# Shaping a nanobody against [Ribosomal protein bS18]-alanine N-acetyltransferase

The target is bacterial [Ribosomal protein bS18]-alanine N-acetyltransferase: MSLEESLLFREATVADLKSIMNVENAAFTVPWTEAAFRNEFIINQYAYYLLAVHEEQVVGYAGVWLVLDEGHITNIAIHPDYQGNHYGEALLREMIRVAKERGIVRMTLEVRVSNDVAQGLYKKLGFQDGAIRKNYYPDTKEDALVMWVDL

The starting nanobody, numbered sequentially along its chain, is: QVQLQESGGGLVQAGGSLRLSCAASGNISDIYSMGWYRQAPGKEREFVASIIGGRATLYADSVKGRFTISRDNAKNTVYLQMNSLKPEDTAVYYCAVIKMGSGPGGTPYVYWGQGTQVTVSS

Predicted starting complex, target first:
């Protein structure tokens, strides 16, 4: 069975928390906590999360806060076993499509100034460099580059 | 919490200019976006302009080239310079501030000013 078959997308709910944590713990050395994600699903009325699903397996997720006419991407992750298949790009394109359907006119994100790969992907999708947020990441105190795109 | 104080509205003839100000005070350390919305009588509130990080600006098409948004980070104050005003710019103008929560899983929150009336006579 080829991995090229289908990648499906669906909205996440709190019922997907275990699957999201599986991706998160595998993808990051300093993952968000389960409590932080539970807060997104239970408390944060602005949060929207999208799952990437391959052969009934959750292989990735993306999160966004939809606030007024603006979307702020909180995170995007692909399980390491599925990286290199353009799934991150596909997931981000779907998130942008959903945001447009919801009337969003601009999206933003923060990314480590050292993360050239992620920045390259965002530029491919039309994001432009914006402001620098100093000492943004608590683990390294690395600066964040704010990137934005008009939709 | 964040308190917003708007000023600068008023009555002006078509072609004139006004400068709106919105000063943010209180718990302001993580303000992400500052901007302006407006609402004319009988119409829905509509986006006018916003600024992220003091540089990334966005304008509604109807005001592009006539309005300029800017931010003084030291004062946590956003300004809207409105030039070449038209009667259709008549509305209550609301300052909007998006504050992001700290750390992973923070919850955004939107704060609104009380509004300031802008009236453009023909």
């Amino acid at each position: 069975m080829s991995l090229e078959e289908s990648l499906l997308f669906r909205e996440a709910t709190v019922a997907d928390l275990k699957s999201i944590m599986n991706v998160e713990n595998a993808a990051f050395t300093v993952p968000w906590t389960e409590a932080a994600f539970r807060n997104e699903f239970i408390i944060n009325q602005y949060a929207y999360y999208l799952l990437a699903v391959h052969e009934e397996q959750v292989v990735g997720y993306a999160g966004v806060w939809l606030v007024l006419d603006e979307g702020h991407i909180t995170n995007i992750a692909i399980h390491p076993d599925y990286q290199g298949n353009h799934y991150g790009e596909a997931l981000l394109r779907e998130m942008i499509r959903v945001a447009k359907e919801r009337g969003i006119v601009r999206m933003t994100l923060e990314v480590r100034v050292s993360n050239d790969v992620a920045q390259g992907l965002y530029k491919k999708l039309g994001f432009q460099d914006g402001a620098i947020r100093k000492n943004y990441y608590p683990d390294t105190k690395e600066d964040a580059l704010v990137m934005w795109v008009d939709l | 919490q964040v308190q917003l104080q708007e000023s600068g509205g008023g009555l002006v003839q078509a072609g004139g200019s006004l400068r709106l100000s919105c000063a943010a005070s209180g718990n302001i350390s993580d303000i992400y976006s500052m901007g302006w919305y407006r609402q004319a009588p009988g119409k829905e509130r509509e986006f006018v302009a916003s600024i992220i990080g003091g540089r990334a600006t966005l304008y509604a098409d109807s005001v592009k080239g006539r309005f300029t948004i800017s931010r003084d980070n030291a004062k946590n104050t956003v300004y809207l310079q409105m030039n070449s005003l038209k009667p259709e710019d008549t509305a209550v103008y609301y300052c909007a501030v998006i504050k992001m929560g700290s750390g992973p899983g923070g919850t955004p929150y939107v704060y609104w000013g009380q509004g300031t009336q802008v009236t453009v006579s023909s």

All structures and binding effects here are computed, not measured.

## 1. A56L and I98F

Were the binder to carry A56L in CDR2 and I98F in CDR3, how would it fare? Likely worse than the starting design. Both substitutions add hydrophobic bulk, but neither design has a reliable pose, so contacts cannot explain the drop.

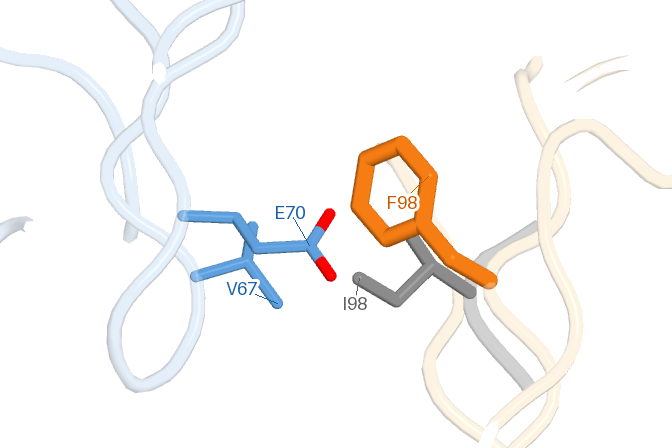
Binder I98F with target V67 and E70 (old side chain gray, new orange, target residues blue). Only one of the repeated predictions is pictured each time, with dashes for its possible hydrogen bonds; the discussion ignores those that don't recur across predictions.

## 2. S33R and T107R

What is the net effect of S33R in CDR1 with T107R in CDR3? A predicted loss in binding. Two small hydroxyl side chains become long and positive, and the pose stays too uncertain to blame either.

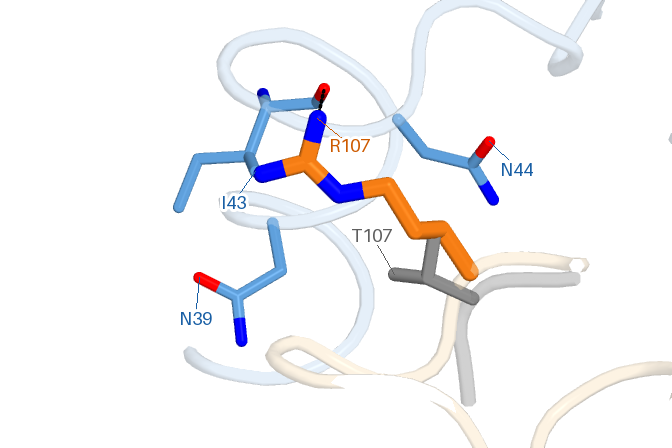
Binder T107R with target N39, I43 and N44.

## 3. G106M

Does G106M in CDR3 leave predicted binding unchanged? Yes, roughly. The methionine only grazes the target's N44 and W65, probably burying too little surface to help. The starting design remains the current lead.

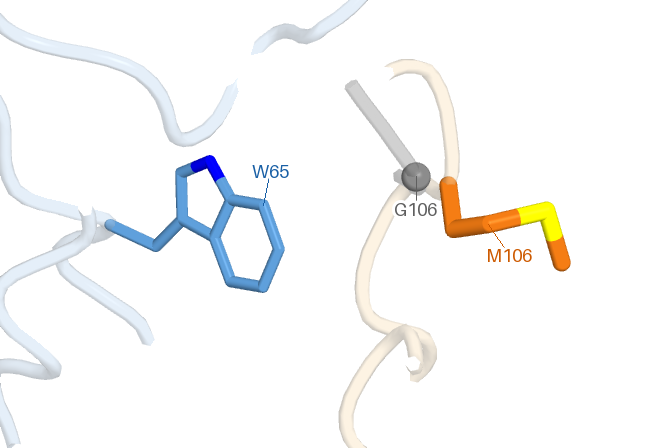
Binder G106M with target W65.

## 4. Y32T and L58F

Do Y32T in CDR1 and L58F in CDR2 make the binder less effective? No, it is predicted to be about as effective. The phenylalanine rests against the target's R106 and W148, while the threonine just brushes its H72 and R133. These contacts bring no overall gain, and neither substitution is kept.

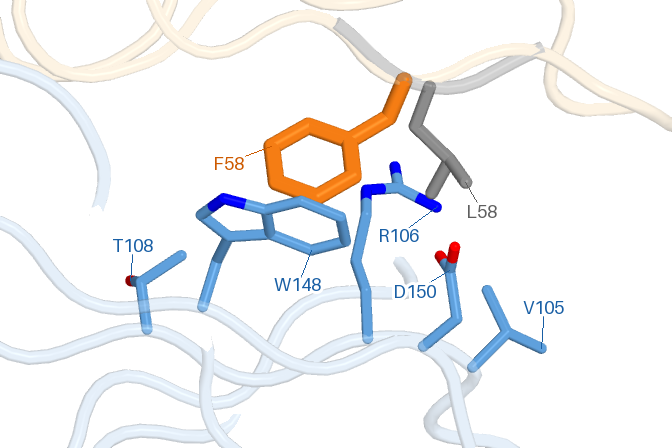
Binder L58F with target V105, R106, T108, W148 and D150.

## 5. P104A

Would you agree that the CDR3 mutant P104A beats the current lead? The prediction disagrees: it is about equal. Alanine frees the backbone from proline's ring, but with both poses uncertain, we learn little about this position.

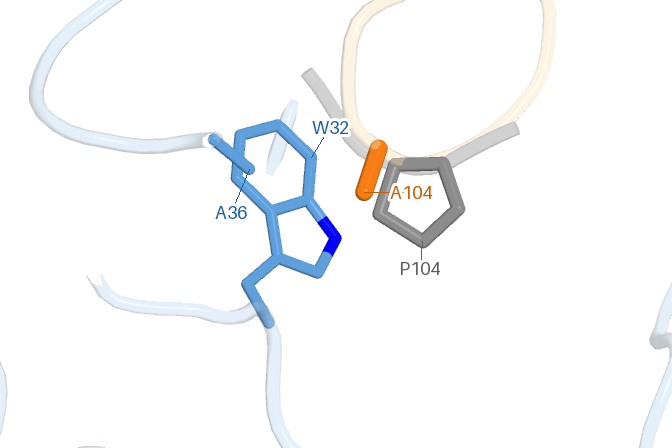
Binder P104A with target W32 and A36.

## 6. P108L

How would a binder with P108L in CDR3 compare with the current lead? Likely worse. Leucine is larger than proline and restrains the loop less, but there is no dependable pose to show which matters.

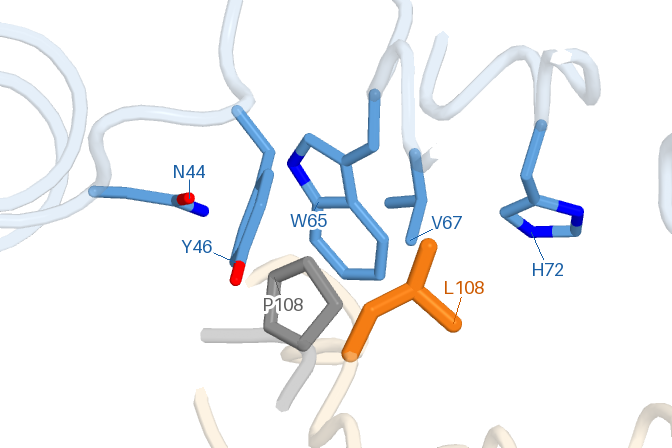
Binder P108L with target N44, Y46, W65, V67 and H72.

## 7. P108K

What does P108K, at the same position, do to binding? It gives a predicted loss, again without a trustworthy pose. Since greasy and charged replacements both cost something, the proline itself may matter.

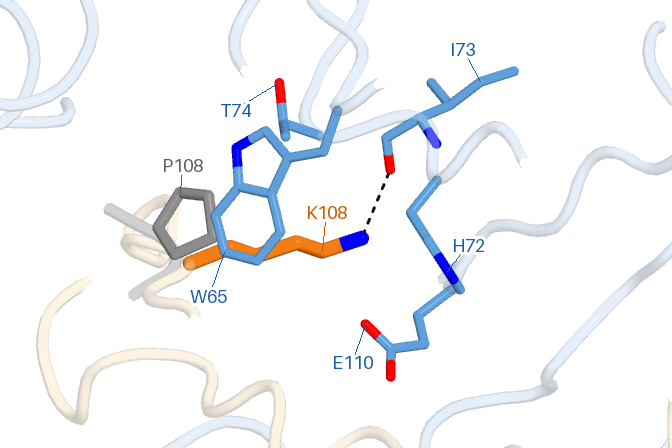
Binder P108K with target W65, H72, I73, T74 and E110, the old binder laid onto the new pose.

## 8. M100H

Is binding unchanged by M100H in CDR3? No, predicted binding rises sharply. Where the pose was unresolved, the histidine now lies against W65 and H72 on the target's strands. A flat, compact ring plausibly fits these aromatic neighbours better than flexible methionine. This mutant becomes the current lead.

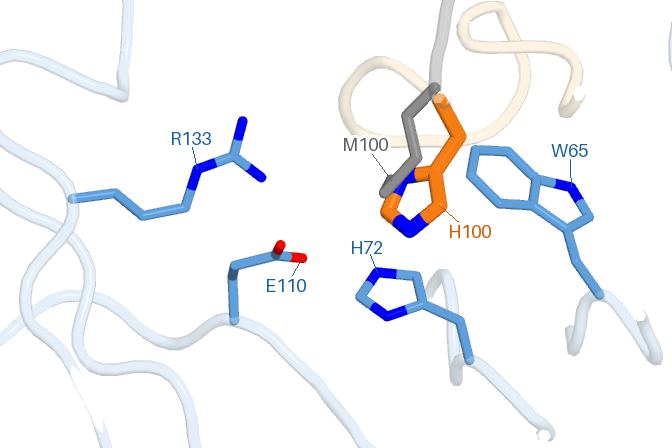
Binder M100H with target W65, H72, E110 and R133.

## 9. Y32L and G105Y

Do Y32L in CDR1 and G105Y in CDR3 render the binder less effective? Yes, predicted binding falls. The binder's Y32 packs against and hydrogen-bonds to the target's H72 and T108; leucine, lacking a hydroxyl, keeps only the packing on H72. The new tyrosine reaches the target's A35, A36 and N39, which glycine does not, and binder I31 gains a backbone hydrogen bond to target R133.

However, binder Y37, H100 and S102 lose their packing on target D69, H72 and Y136, respectively. The losses seem to outweigh the gains, though neither substitution can be singled out.

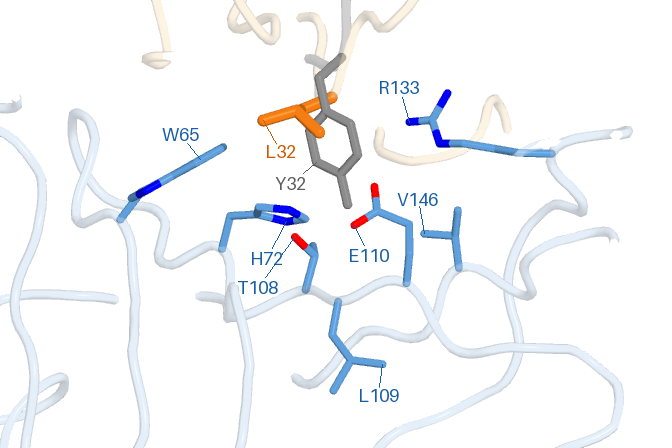
Binder Y32L with target W65, H72, T108, L109, E110, R133 and V146.

## 10. R55V and L58V

Suppose someone says that R55V with L58V, both in CDR2, improves on the current lead: do you agree? The prediction does: binding is better. Arginine 55 has no stable partner, whereas valine sits against the target's A131, a small nonpolar match. At 58, the shorter side chain leaves the target's V105 but stays on R106.

Binder Y32 gains a hydrogen bond to target E110, and binder F47 meets target R106, while hydrogen bonds from binder S50 and A56 to target E70 and R106 disappear. The interface apparently settles differently, and both substitutions are carried forward.

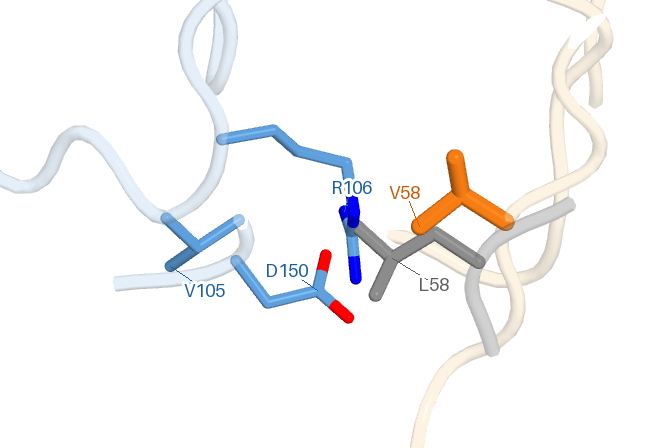
Binder L58V with target V105, R106 and D150.

## 11. P108I

Were the current lead to carry P108I, how would it fare? Likely far worse. Isoleucine touches the same target residues as proline: Y46, W65 and V67. Yet binder Y32 loses its hydrogen bond to target E110, and binder I98 and T107 leave target E70 and N44, although binder P104 picks up target E40. Proline probably holds CDR3 in a shape that supports other contacts, which would also fit the leucine and lysine results.

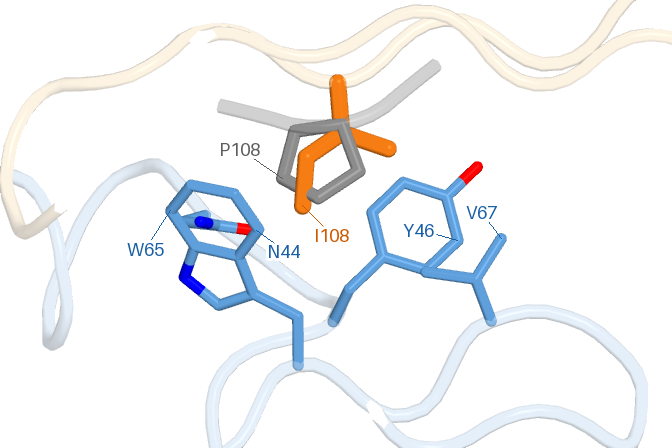
Binder P108I with target N44, Y46, W65 and V67.

## 12. P104G

What is the net effect of P104G in CDR3? A large predicted loss. In the current lead, this proline nestles against the target's W32 and A36; with glycine, the pose becomes uncertain. Both packing and stiffness are presumably lost. Alanine's earlier neutrality came in a design with no settled pose to disrupt.

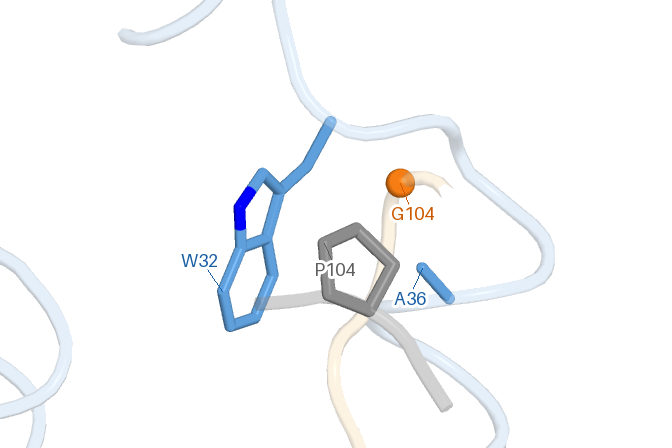
Binder P104G with target W32 and A36.

## 13. V55A and P108I

Does pairing V55A in CDR2 with P108I leave binding unchanged? No, predicted binding drops steeply. Both positions keep their partners, but binder Y32 loses its hydrogen bond to target H72, and binder I98 and H100 come away from target E70 and H72. P108I alone is already very costly, so we learn little about the alanine.

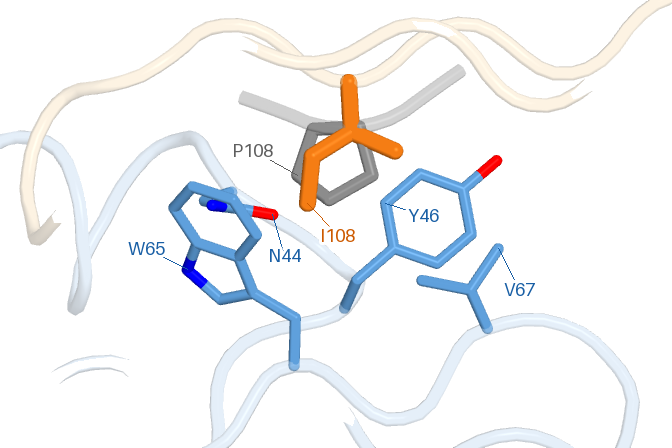
Binder P108I with target N44, Y46, W65 and V67.

## 14. A96F and T107Q

Do A96F and T107Q in CDR3 make the binder less effective? No, more effective, by prediction. Alanine hardly reaches the target's exposed loop residue L68, while phenylalanine packs against it. Glutamine keeps threonine's contact with the target's N44 and extends its amide to hydrogen-bond with N39. Binder Y37 also gains a hydrogen bond to the backbone of target D69. Either substitution could be responsible, and both join the current lead.

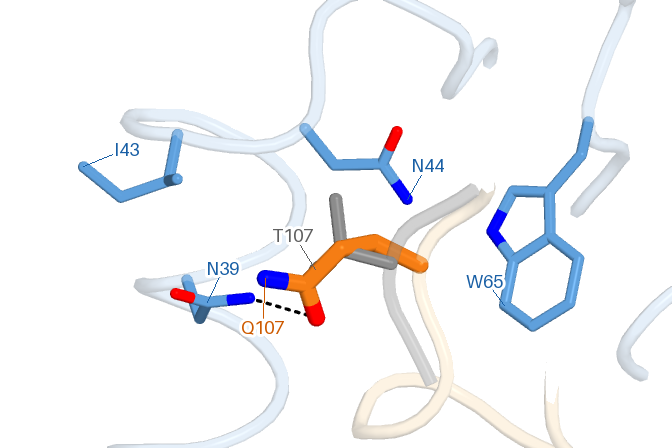
Binder T107Q with target N39, I43, N44 and W65.

## 15. V110D

Is it fair to call the CDR3 mutant V110D a better binder? No, it is predicted to be far worse. Valine lies against the target's Y46 and L68, and with aspartate no reliable pose remains. Burying a charge against this hydrophobic patch is probably too costly.

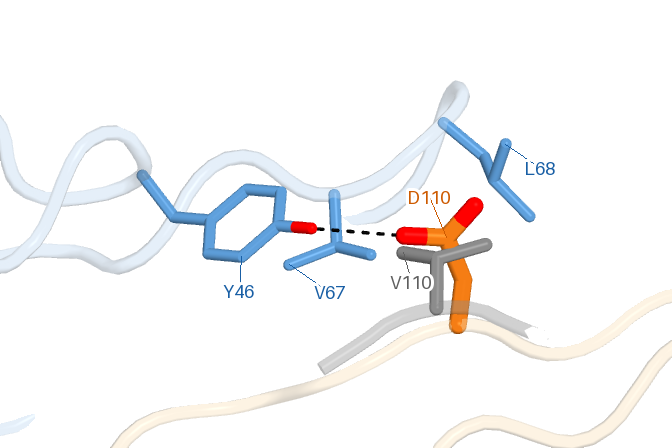
Binder V110D with target Y46, V67 and L68.

## 16. V58I and P104K

How would the binder fare with V58I in CDR2 and P104K in CDR3? Likely much worse than the current lead. Isoleucine keeps the target's R106 and adds W148. Lysine stays on the target's W32 but trades A36 for N75. Binder Y32 and I98 lose packing on target T108 and E70, and binder Q107 loses its hydrogen bond to target N39. Given P104G, the missing proline is the likelier cause, though this pair cannot prove it.

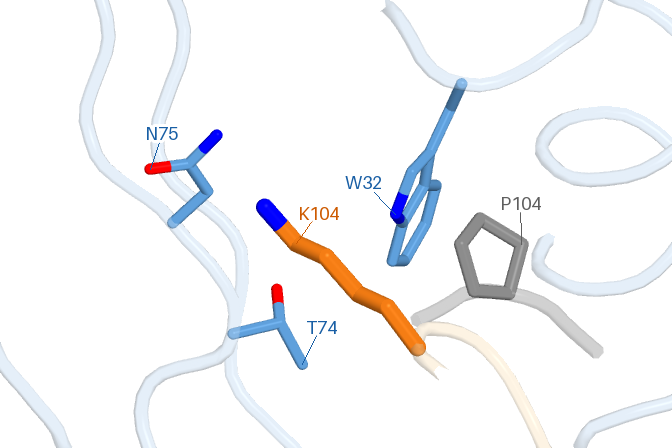
Binder P104K with target W32, T74 and N75, the old binder laid onto the new pose.

## 17. G103P

What does G103P in CDR3 do overall? It brings a predicted gain in binding. Glycine only skims the target's W32 and W65; proline packs against both and against T74. Its ring suits tryptophan surfaces and may also stiffen the loop. The gain comes despite losing the hydrogen bond from binder Q107 to target N39, so that bond seems dispensable. This mutant becomes the current lead.

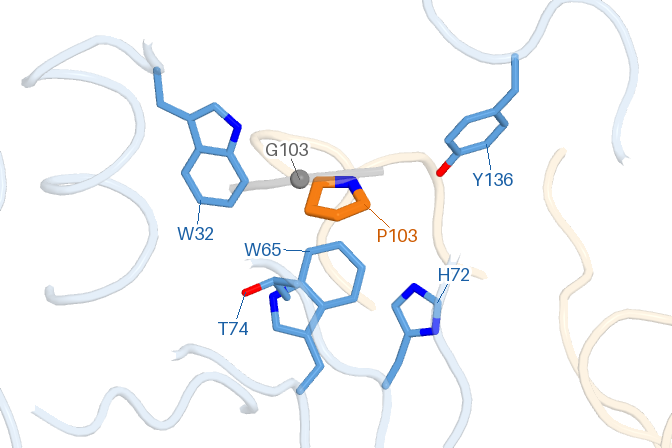
Binder G103P with target W32, W65, H72, T74 and Y136.

## 18. G53L

Does G53L in CDR2 leave predicted binding unchanged? Yes, about the same. Leucine reaches the target's V146, where glycine has no steady contact, and binder F47 meets target D69. Meanwhile, binder V55 shifts from target A131 to W148. The changes may simply balance out, and the substitution is not kept.

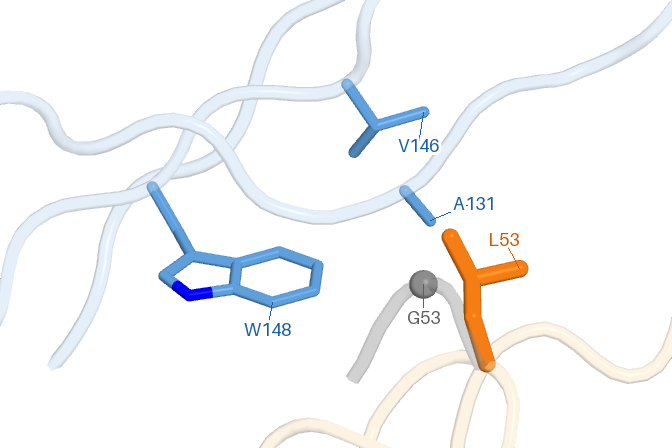
Binder G53L with target A131, V146 and W148.

## What this target wants

The best design carries R55V, L58V, A96F, M100H, G103P and T107Q. It has a confident modelled interface and is predicted to bind far better than the start: QVQLQESGGGLVQAGGSLRLSCAASGNISDIYSMGWYRQAPGKEREFVASIIGGVATVYADSVKGRFTISRDNAKNTVYLQMNSLKPEDTAVYYCFVIKHGSPPGGQPYVYWGQGTQVTVSS

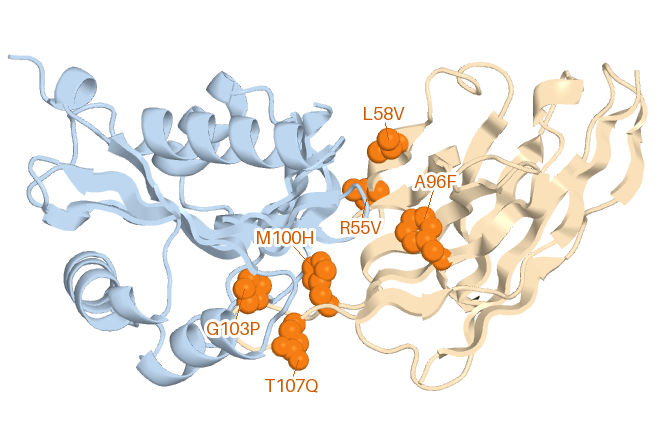
The final complex, target pale blue and binder pale orange, with side chains that differ from the start as orange spheres.

The predictions favor rings in CDR3 against the target's aromatic residues: H100 on W65 and H72, P103 and P104 on W32, and P108 on Y46 and W65. Around the target's L68, they favor hydrophobic side chains, supplied by binder F96, I98, V110 and W112. In CDR2, compact valines at 55 and 58, tested together, suit the target's A131 and R106.

Polar contacts complete the modelled interface: binder Y32 hydrogen-bonds to target T108 and E110, and binder S33, Y37 and S102 to target E70, D69 and Y136, respectively.

The predictions argue against replacing the binder's prolines at 104 and 108 once the pose is established, or placing a negative charge at its position 110. Nor do they reward extra bulk merely because it adds a contact.